The binder covers a helical stretch of an antibiotic biosynthesis monooxygenase from Tannerellaceae, together with the strands and loops beside it. This surface mixes exposed hydrophobic side chains with polar and charged ones. The binder is a 115-residue nanobody, numbered sequentially along its chain. All structures and effects on binding described here come from prediction, not from experiment.

Target sequence: MTSCNGNAQPAEQTETKEAPAPKKEKKTIVCRAVVKDGQQAAFTEVAHKLVEATRQEPGNVSYNLYQSPFDSTMFIFYEEYKDEAAFNAHANSEHFKAFSSAIPDMLAEELNIEQF

Starting nanobody: QVQLQESGGGLVQPGGSLRLSCAASGSITRFFQMGWYRQPPGKQREWVATIFSFGVPHYADSVKGRFAISRDNAKNTVYLQMNDLKPEDTAVYYCNAKSVSEDSWGQGTQVTVSS

Backbone model:
Amino acid sequence: MTSCNGNAQPAEQTETKEAPAPKKEKKTIVCRAVVKDGQQAAFTEVAHKLVEATRQEPGNVSYNLYQSPFDSTMFIFYEEYKDEAAFNAHANSEHFKAFSSAIPDMLAEELNIEQF
Amino acid sequence: QVQLQESGGGLVQPGGSLRLSCAASGSITRFFQMGWYRQPPGKQREWVATIFSFGVPHYADSVKGRFAISRDNAKNTVYLQMNDLKPEDTAVYYCNAKSVSEDSWGQGTQVTVSS
């Protein structure tokens, strides 16, 4: 399903006579996961490793996992990176690869990854 | 925005196979994930398969073991090999590509599995 939140393209407005070099722009990522019933603990265990490793990335500003108090199968990662290059480093990291390899049989639906 | 063009759809008998291709107008290496979705007649679009930039695939339960997604970065193309096709696989199939700044969709290709 196409995200309705589209890319955030905030323009940094400067009042200079020359166009400035593009400023690096903090990236906020929301990743929604819905797991199969009975898989919440297994998912959390694998996800905890991802959280710990991601927080060690030099470009990661924050990385937090939340579980819905109303539906324990629903999780959100709230992620902040210094810029796009920092997110790309995360998305190509060994810890993200390990996470993504470990979870397919735990998921009830596609991971939904949105950028803001 | 990348332009994505699906091909390879058609009419096939149950139990048959088709290979869908999604050709991109430019490099696909910037997309952290690419995938296939389908819209069955009269139903909402549903996820089929995803492949991450490093080649790890994910599948919807309904297609596991029958479908295989792959990507060829040199050809800027993503494939969906569909085997053991069933009437419930009848749908328009859409390619999708996601990066930090882009969420692009193809126009779709019709797959019809006649019972």

At the start, the binder's CDR2 lies along the target's helical surface from Asn92 to Pro104. CDR1 and CDR3 meet around target Phe87, and the framework reaches target Lys36, Asp105 and Glu110. Each variant makes one swap in the running best, initially this starting design.

The first variant puts tyrosine in place of Pro57 in CDR2, and predicted binding is much weaker. The proline only grazes target Pro104, yet with tyrosine the binder cannot be placed reliably. Proline restricts the backbone, so it may matter for positioning its contacting neighbours, Val56 and His58.

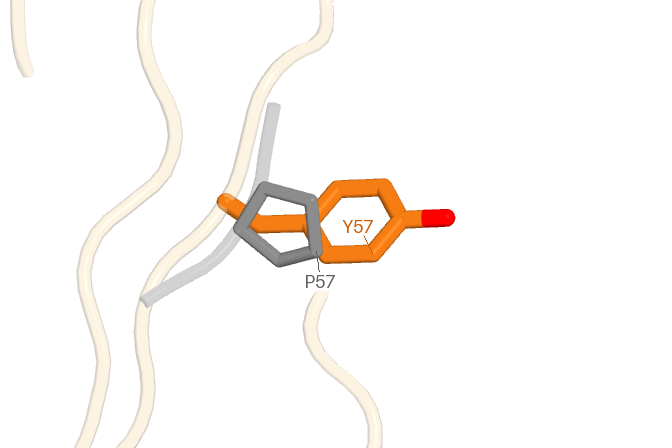
Tyrosine in place of Pro57, with the old side chain gray and the new one orange; target residues, blue in these close-ups, are too distant to appear. Throughout, dashed lines are the polar contacts of just the one model drawn; the text follows the consensus of the predictions, so the two can differ.

With valine in place of Phe52 in CDR2, predicted affinity decreases sharply. The phenylalanine rests against target Phe96 and Ser100, whereas the variant has no dependable binding arrangement. Valine is also hydrophobic, but probably too short to fill the ring's space.

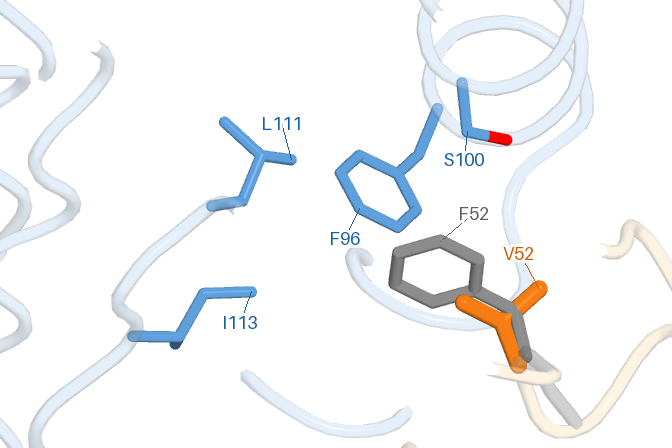
Valine in place of Phe52, overlaid on the earlier pose near target Phe96, Ser100, Leu111 and Ile113.

Aspartate in place of Arg30 in CDR1 makes the modelled interaction much stronger. Neither residue touches the target consistently, so the contacts do not explain the gain. The charge reversal could act through longer-range electrostatics or the shape of the loop. Asp30 is carried forward in the running best.

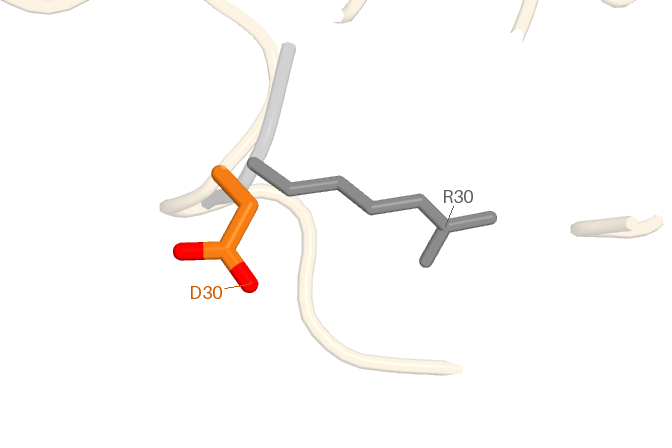
Aspartate in place of Arg30, with no target residue near enough to draw.

A variant with valine in place of Phe32, also in CDR1, scores far below the running best. The original ring lies against target Phe87 and Ile113, and without it the docking becomes uncertain. A small branched side chain likely cannot span this hydrophobic patch.

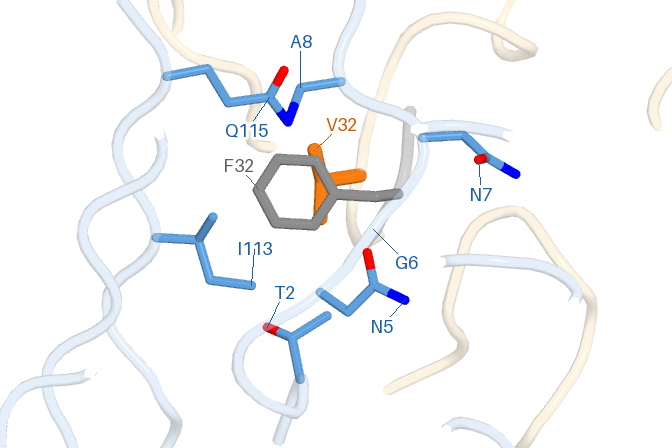
Valine in place of Phe32, shown with target residues including Ile113 and Gln115.

Methionine in place of Lys98 in CDR3 greatly weakens predicted binding. The lysine has no persistent partner on the target, yet the variant finds no reliable position. The contacts leave this unexplained, though the charge may help indirectly.

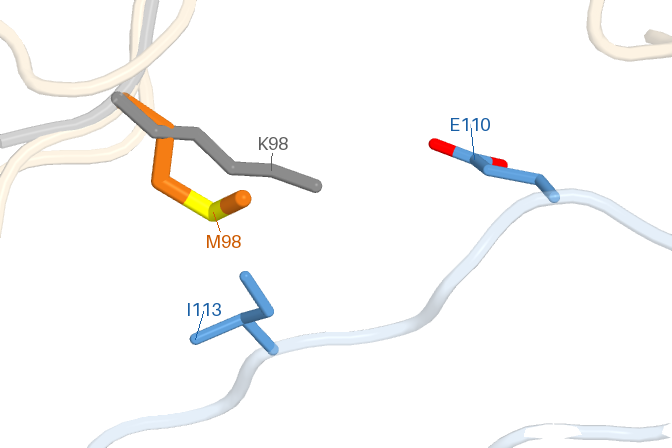
Methionine in place of Lys98, overlaid on the earlier pose near target Glu110 and Ile113.

Serine in place of Thr29 in CDR1 leaves predicted affinity about the same. The swap removes only a methyl group, and neither side chain keeps in contact with the target. The running best retains threonine.

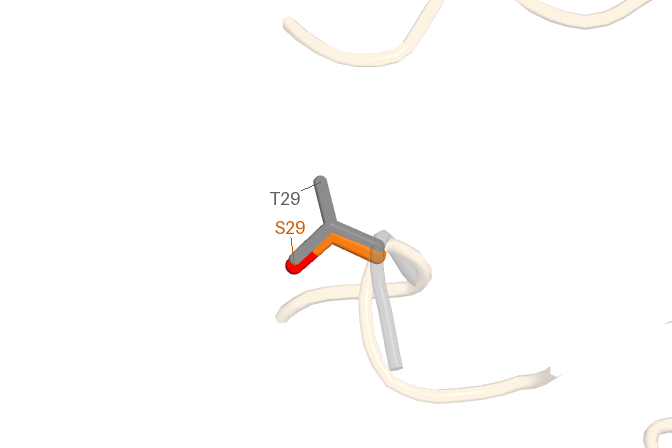
Serine in place of Thr29, with no target residue in drawing range.

With tyrosine in place of Phe54 in CDR2, the modelled interaction gets much weaker. Phenylalanine lies against target Phe96, Lys97 and Ser100. Tyrosine keeps Lys97 but trades the others for Asn92, and the binder's Phe52 also loses target Ser100. The added hydroxyl seems to draw the ring away from its hydrophobic partner.

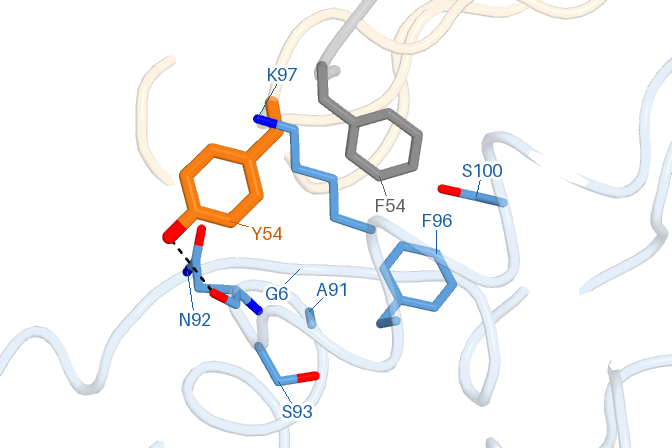
Tyrosine in place of Phe54, with target Asn92, Phe96, Lys97 and Ser100.

Lysine in place of Val100 in CDR3 scores far below the running best. Valine nestles among target Lys27, Glu84 and Phe87, while its backbone hydrogen-bonds to Gln115. With lysine, the complex is no longer predicted with confidence. Although Glu84 offers an opposite charge, a long, positive side chain probably fits poorly beside Phe87 and Lys27.

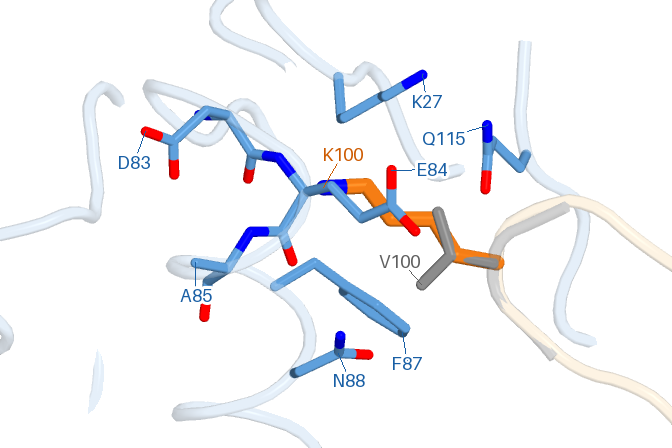
Lysine in place of Val100, overlaid on the earlier pose near target Lys27, Glu84, Phe87 and Gln115.

Predicted binding is essentially unchanged with glycine in place of the binder's Ser101 in CDR3. Serine only brushes target Gln115, whereas glycine hydrogen-bonds to it through the backbone. However, the binder's Val100 loses its own bond to Gln115, and Phe32 leaves target Ile113. These changes may cancel, and serine stays.

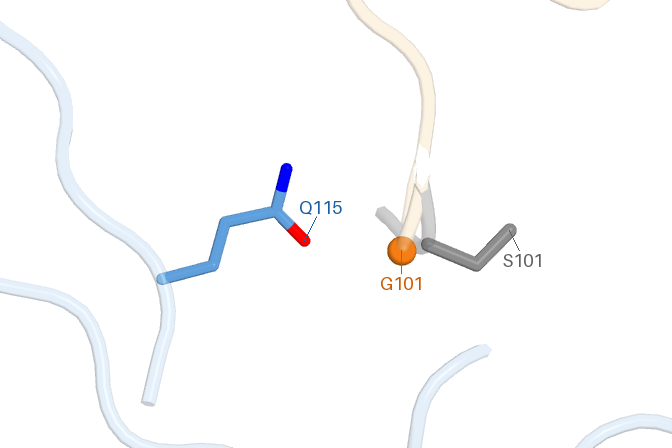
Glycine in place of Ser101, beside target Gln115.

Proline in place of Phe54 increases predicted affinity. The smaller ring still meets target Phe96 and Lys97, though both it and the binder's Phe52 are now clear of target Ser100. Meanwhile, binder Ser53 gains a hydrogen bond to the backbone of target Ala91, and binder Val56 reaches Lys97. Proline plausibly shapes CDR2 into a closer fit while keeping a nonpolar face toward Phe96. The running best now carries Asp30 and Pro54.

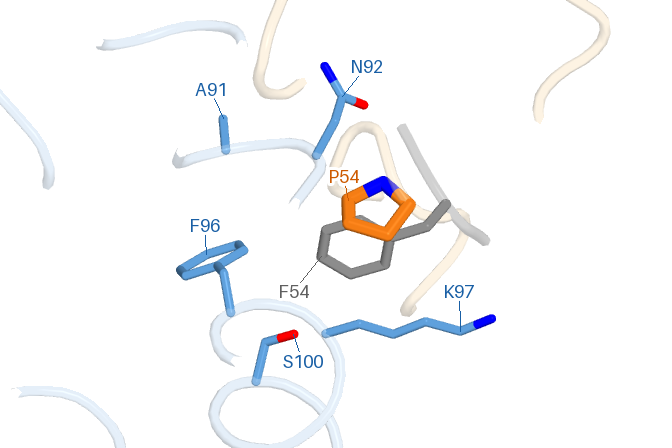
Proline in place of Phe54, with target Ala91, Asn92, Phe96, Lys97 and Ser100.

When glycine goes in place of Ser53 in CDR2, predicted binding is weaker. Serine hydrogen-bonds to target Asn92 and the Ala91 backbone, while glycine just skims Asn92. The binder's Ser99 gains a backbone bond to target Gln115, but this apparently does not make up for the missing hydroxyl.

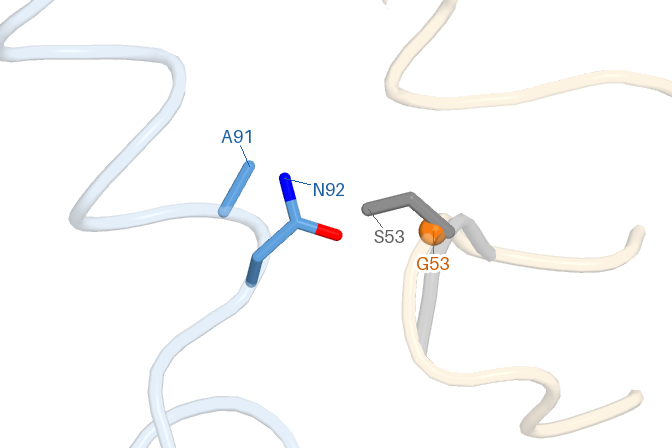
Glycine in place of Ser53, beside target Ala91 and Asn92.

Asparagine in place of Pro54 brings a large decrease in predicted affinity. The binder adopts a different pose, with residue 54 against target Pro104 instead of Phe96 and Lys97. As with tyrosine, a polar group here coincides with losing Phe96, which suggests that this spot prefers a nonpolar side chain. Losing proline's rigidity may also contribute.

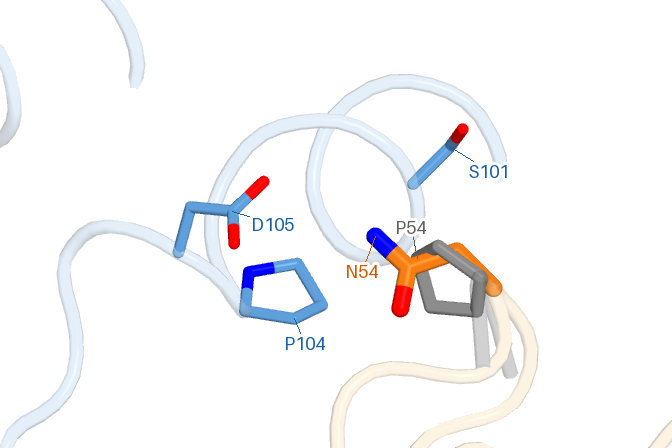
Asparagine in place of Pro54, with the old binder overlaid on the new pose near target Ser101, Pro104 and Asp105.

With aspartate in place of Ser53, the variant scores far below the running best. Serine's bonds to target Ala91 and Asn92 give way to an ill-defined complex. Aspartate normally cannot donate a hydrogen bond as serine does, and its charge would be unwelcome near a backbone carbonyl.

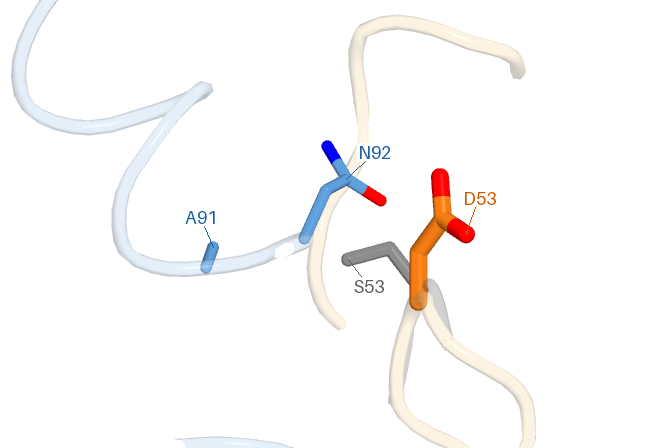
Aspartate in place of Ser53, overlaid on the earlier pose near target Ala91 and Asn92.

Tyrosine in place of Phe32 leaves the modelled interaction about as strong as before. The ring keeps target Phe87 and Ile113 and now also touches and hydrogen-bonds to Gln115, while the binder's Phe52 picks up target Leu111. Set beside the valine result, this suggests that the aromatic ring matters and the hydroxyl is optional. Phenylalanine is retained.

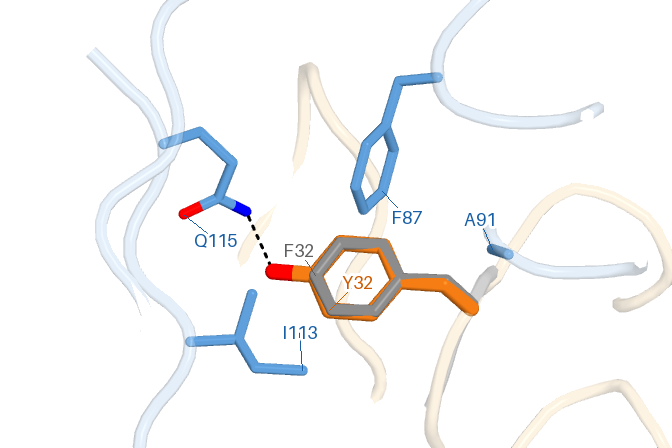
Tyrosine in place of Phe32, with target Phe87, Ala91, Ile113 and Gln115.

Predicted binding is far weaker with isoleucine in place of the binder's Ser101. In the running best, this serine lightly touches target Glu84; with isoleucine, the binder's placement becomes unreliable. A branched, hydrophobic side chain may sit badly at this polar edge or distort CDR3.

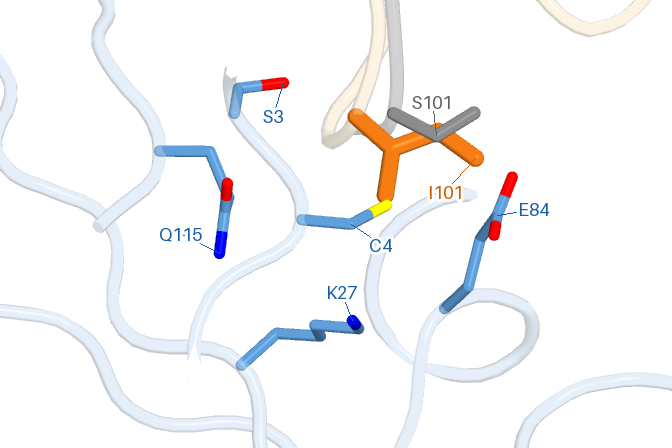
Isoleucine in place of Ser101, overlaid on the earlier pose near target Lys27, Glu84 and Gln115.

Tyrosine in place of Ser53 makes the modelled interaction much weaker, and no convincing pose emerges. Tyrosine does have a hydroxyl, but at the far end of a large ring, probably beyond where it could reproduce serine's bonds to target Ala91 and Asn92.

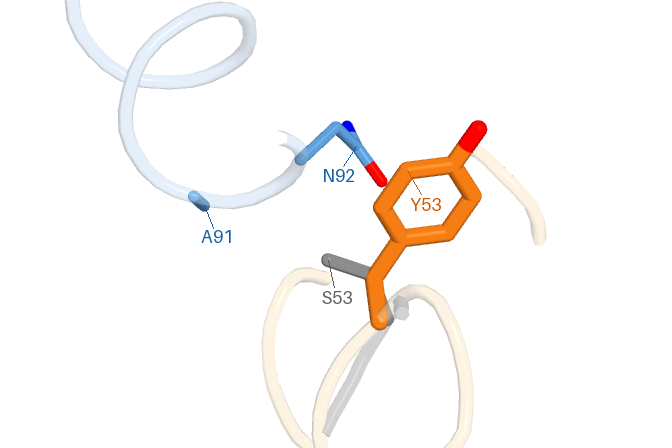
Tyrosine in place of Ser53, overlaid on the earlier pose near target Ala91 and Asn92.

With tyrosine in place of Phe52, predicted affinity decreases greatly. The ring leaves target Phe96 to lie against Leu111 and hydrogen-bond to its backbone. The binder's Gln33 and Thr50 gain bonds to target Glu110, and its Trp47 meets Glu109. But CDR2 loosens along the helices: Ser53 and His58 lose their bonds to the backbones of target Ala91 and Ser100, and Val56 leaves Lys97. The new loop contacts appear to be a poor exchange for that fit.

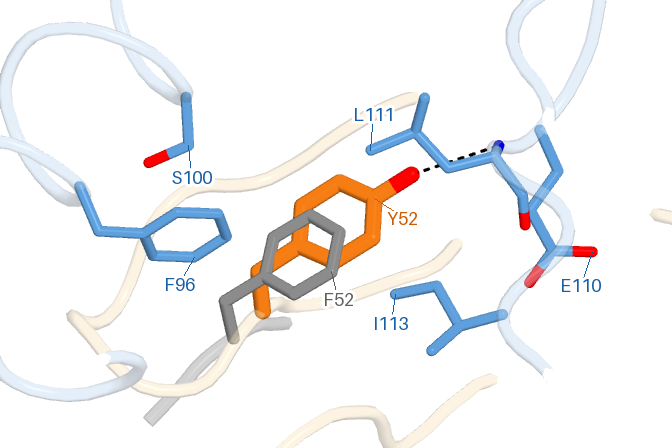
Tyrosine in place of Phe52, with target Phe96, Ser100, Glu110, Leu111 and Ile113.

A variant with tryptophan in place of Ser53 scores far below the running best. Its ring spreads over target Asn88, Ala91 and Asn92, but serine's hydrogen bonds are gone. The binder's Pro54 also comes off target Phe96, and its Val100 off Lys27, suggesting that the bulk pushes the surfaces apart.

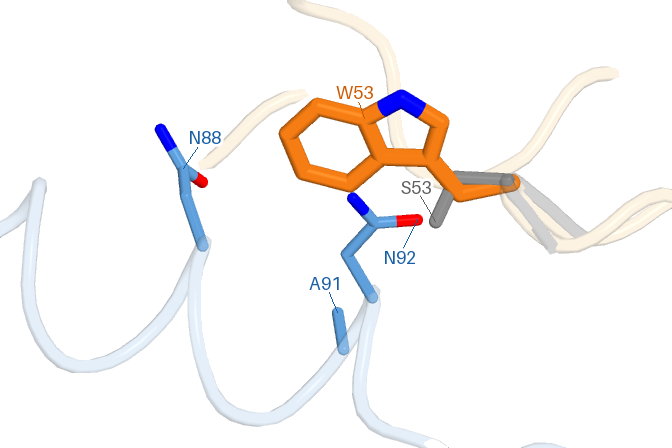
Tryptophan in place of Ser53, with target Asn88, Ala91 and Asn92.

Glutamine in place of the binder's Ser101 makes little difference to predicted binding. It turns a glancing contact with target Glu84 into closer packing and a hydrogen bond, which may be worth little at an edge where water competes. Its tolerance implies that isoleucine's problem is shape or hydrophobicity more than size. Serine stays.

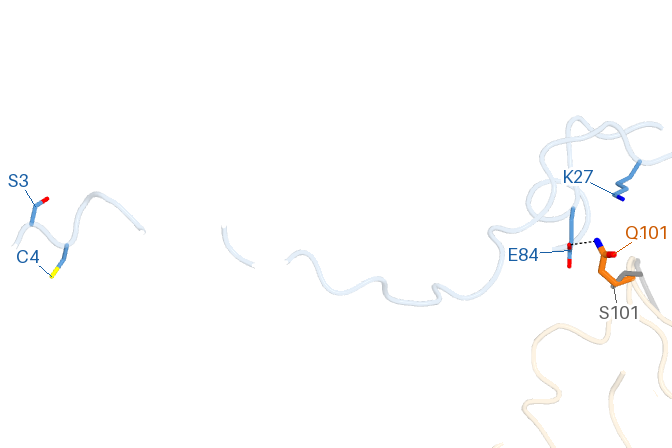
Glutamine in place of Ser101, with target Lys27 and Glu84.

The best design overall has aspartate in place of Arg30 and proline in place of Phe54. Its predicted binding is much stronger than that of the starting nanobody, and its interface is modelled with confidence.

Final sequence: QVQLQESGGGLVQPGGSLRLSCAASGSITDFFQMGWYRQPPGKQREWVATIFSPGVPHYADSVKGRFAISRDNAKNTVYLQMNDLKPEDTAVYYCNAKSVSEDSWGQGTQVTVSS

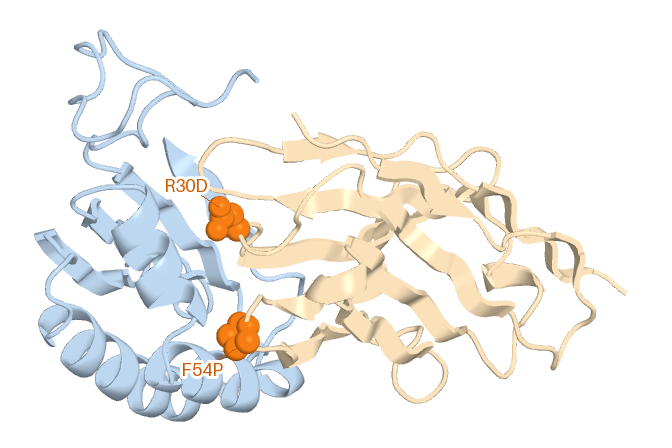
The whole final complex, with the target pale blue, the binder pale orange and the side chains that differ from the start as orange spheres.

For this target, the predictions favor nonpolar cover for its exposed phenylalanines. Target Phe87 takes an aromatic ring at binder position 32 and a compact valine at 100. Target Phe96 takes phenylalanine at 52 and a nonpolar residue at 54, with proline the best of those tried. Between these, position 53 needs a small hydrogen-bond donor, serine, for target Ala91 and Asn92. Away from close contact, the predictions favor Asp30, Pro57 and Lys98, for reasons the contacts do not reveal.

The binder's Val56 and His58 extend the fit along the helices, Tyr37 and Trp47 hold target Glu110, and Asp61 and Lys64 form salt bridges with target Lys36 and Asp105. None of these is varied, so their individual value is unknown. Position 29 tolerates serine, and 101 accepts glycine or glutamine.

The predictions argue against shrinking the rings at 32 or 52 to valine, adding polar groups at 52 or 54, putting bulk, negative charge or glycine at 53, and placing lysine at 100 or isoleucine at 101. Extra hydrogen bonds alone do not raise predicted affinity here, and they are a poor trade when CDR2 slips off Phe96.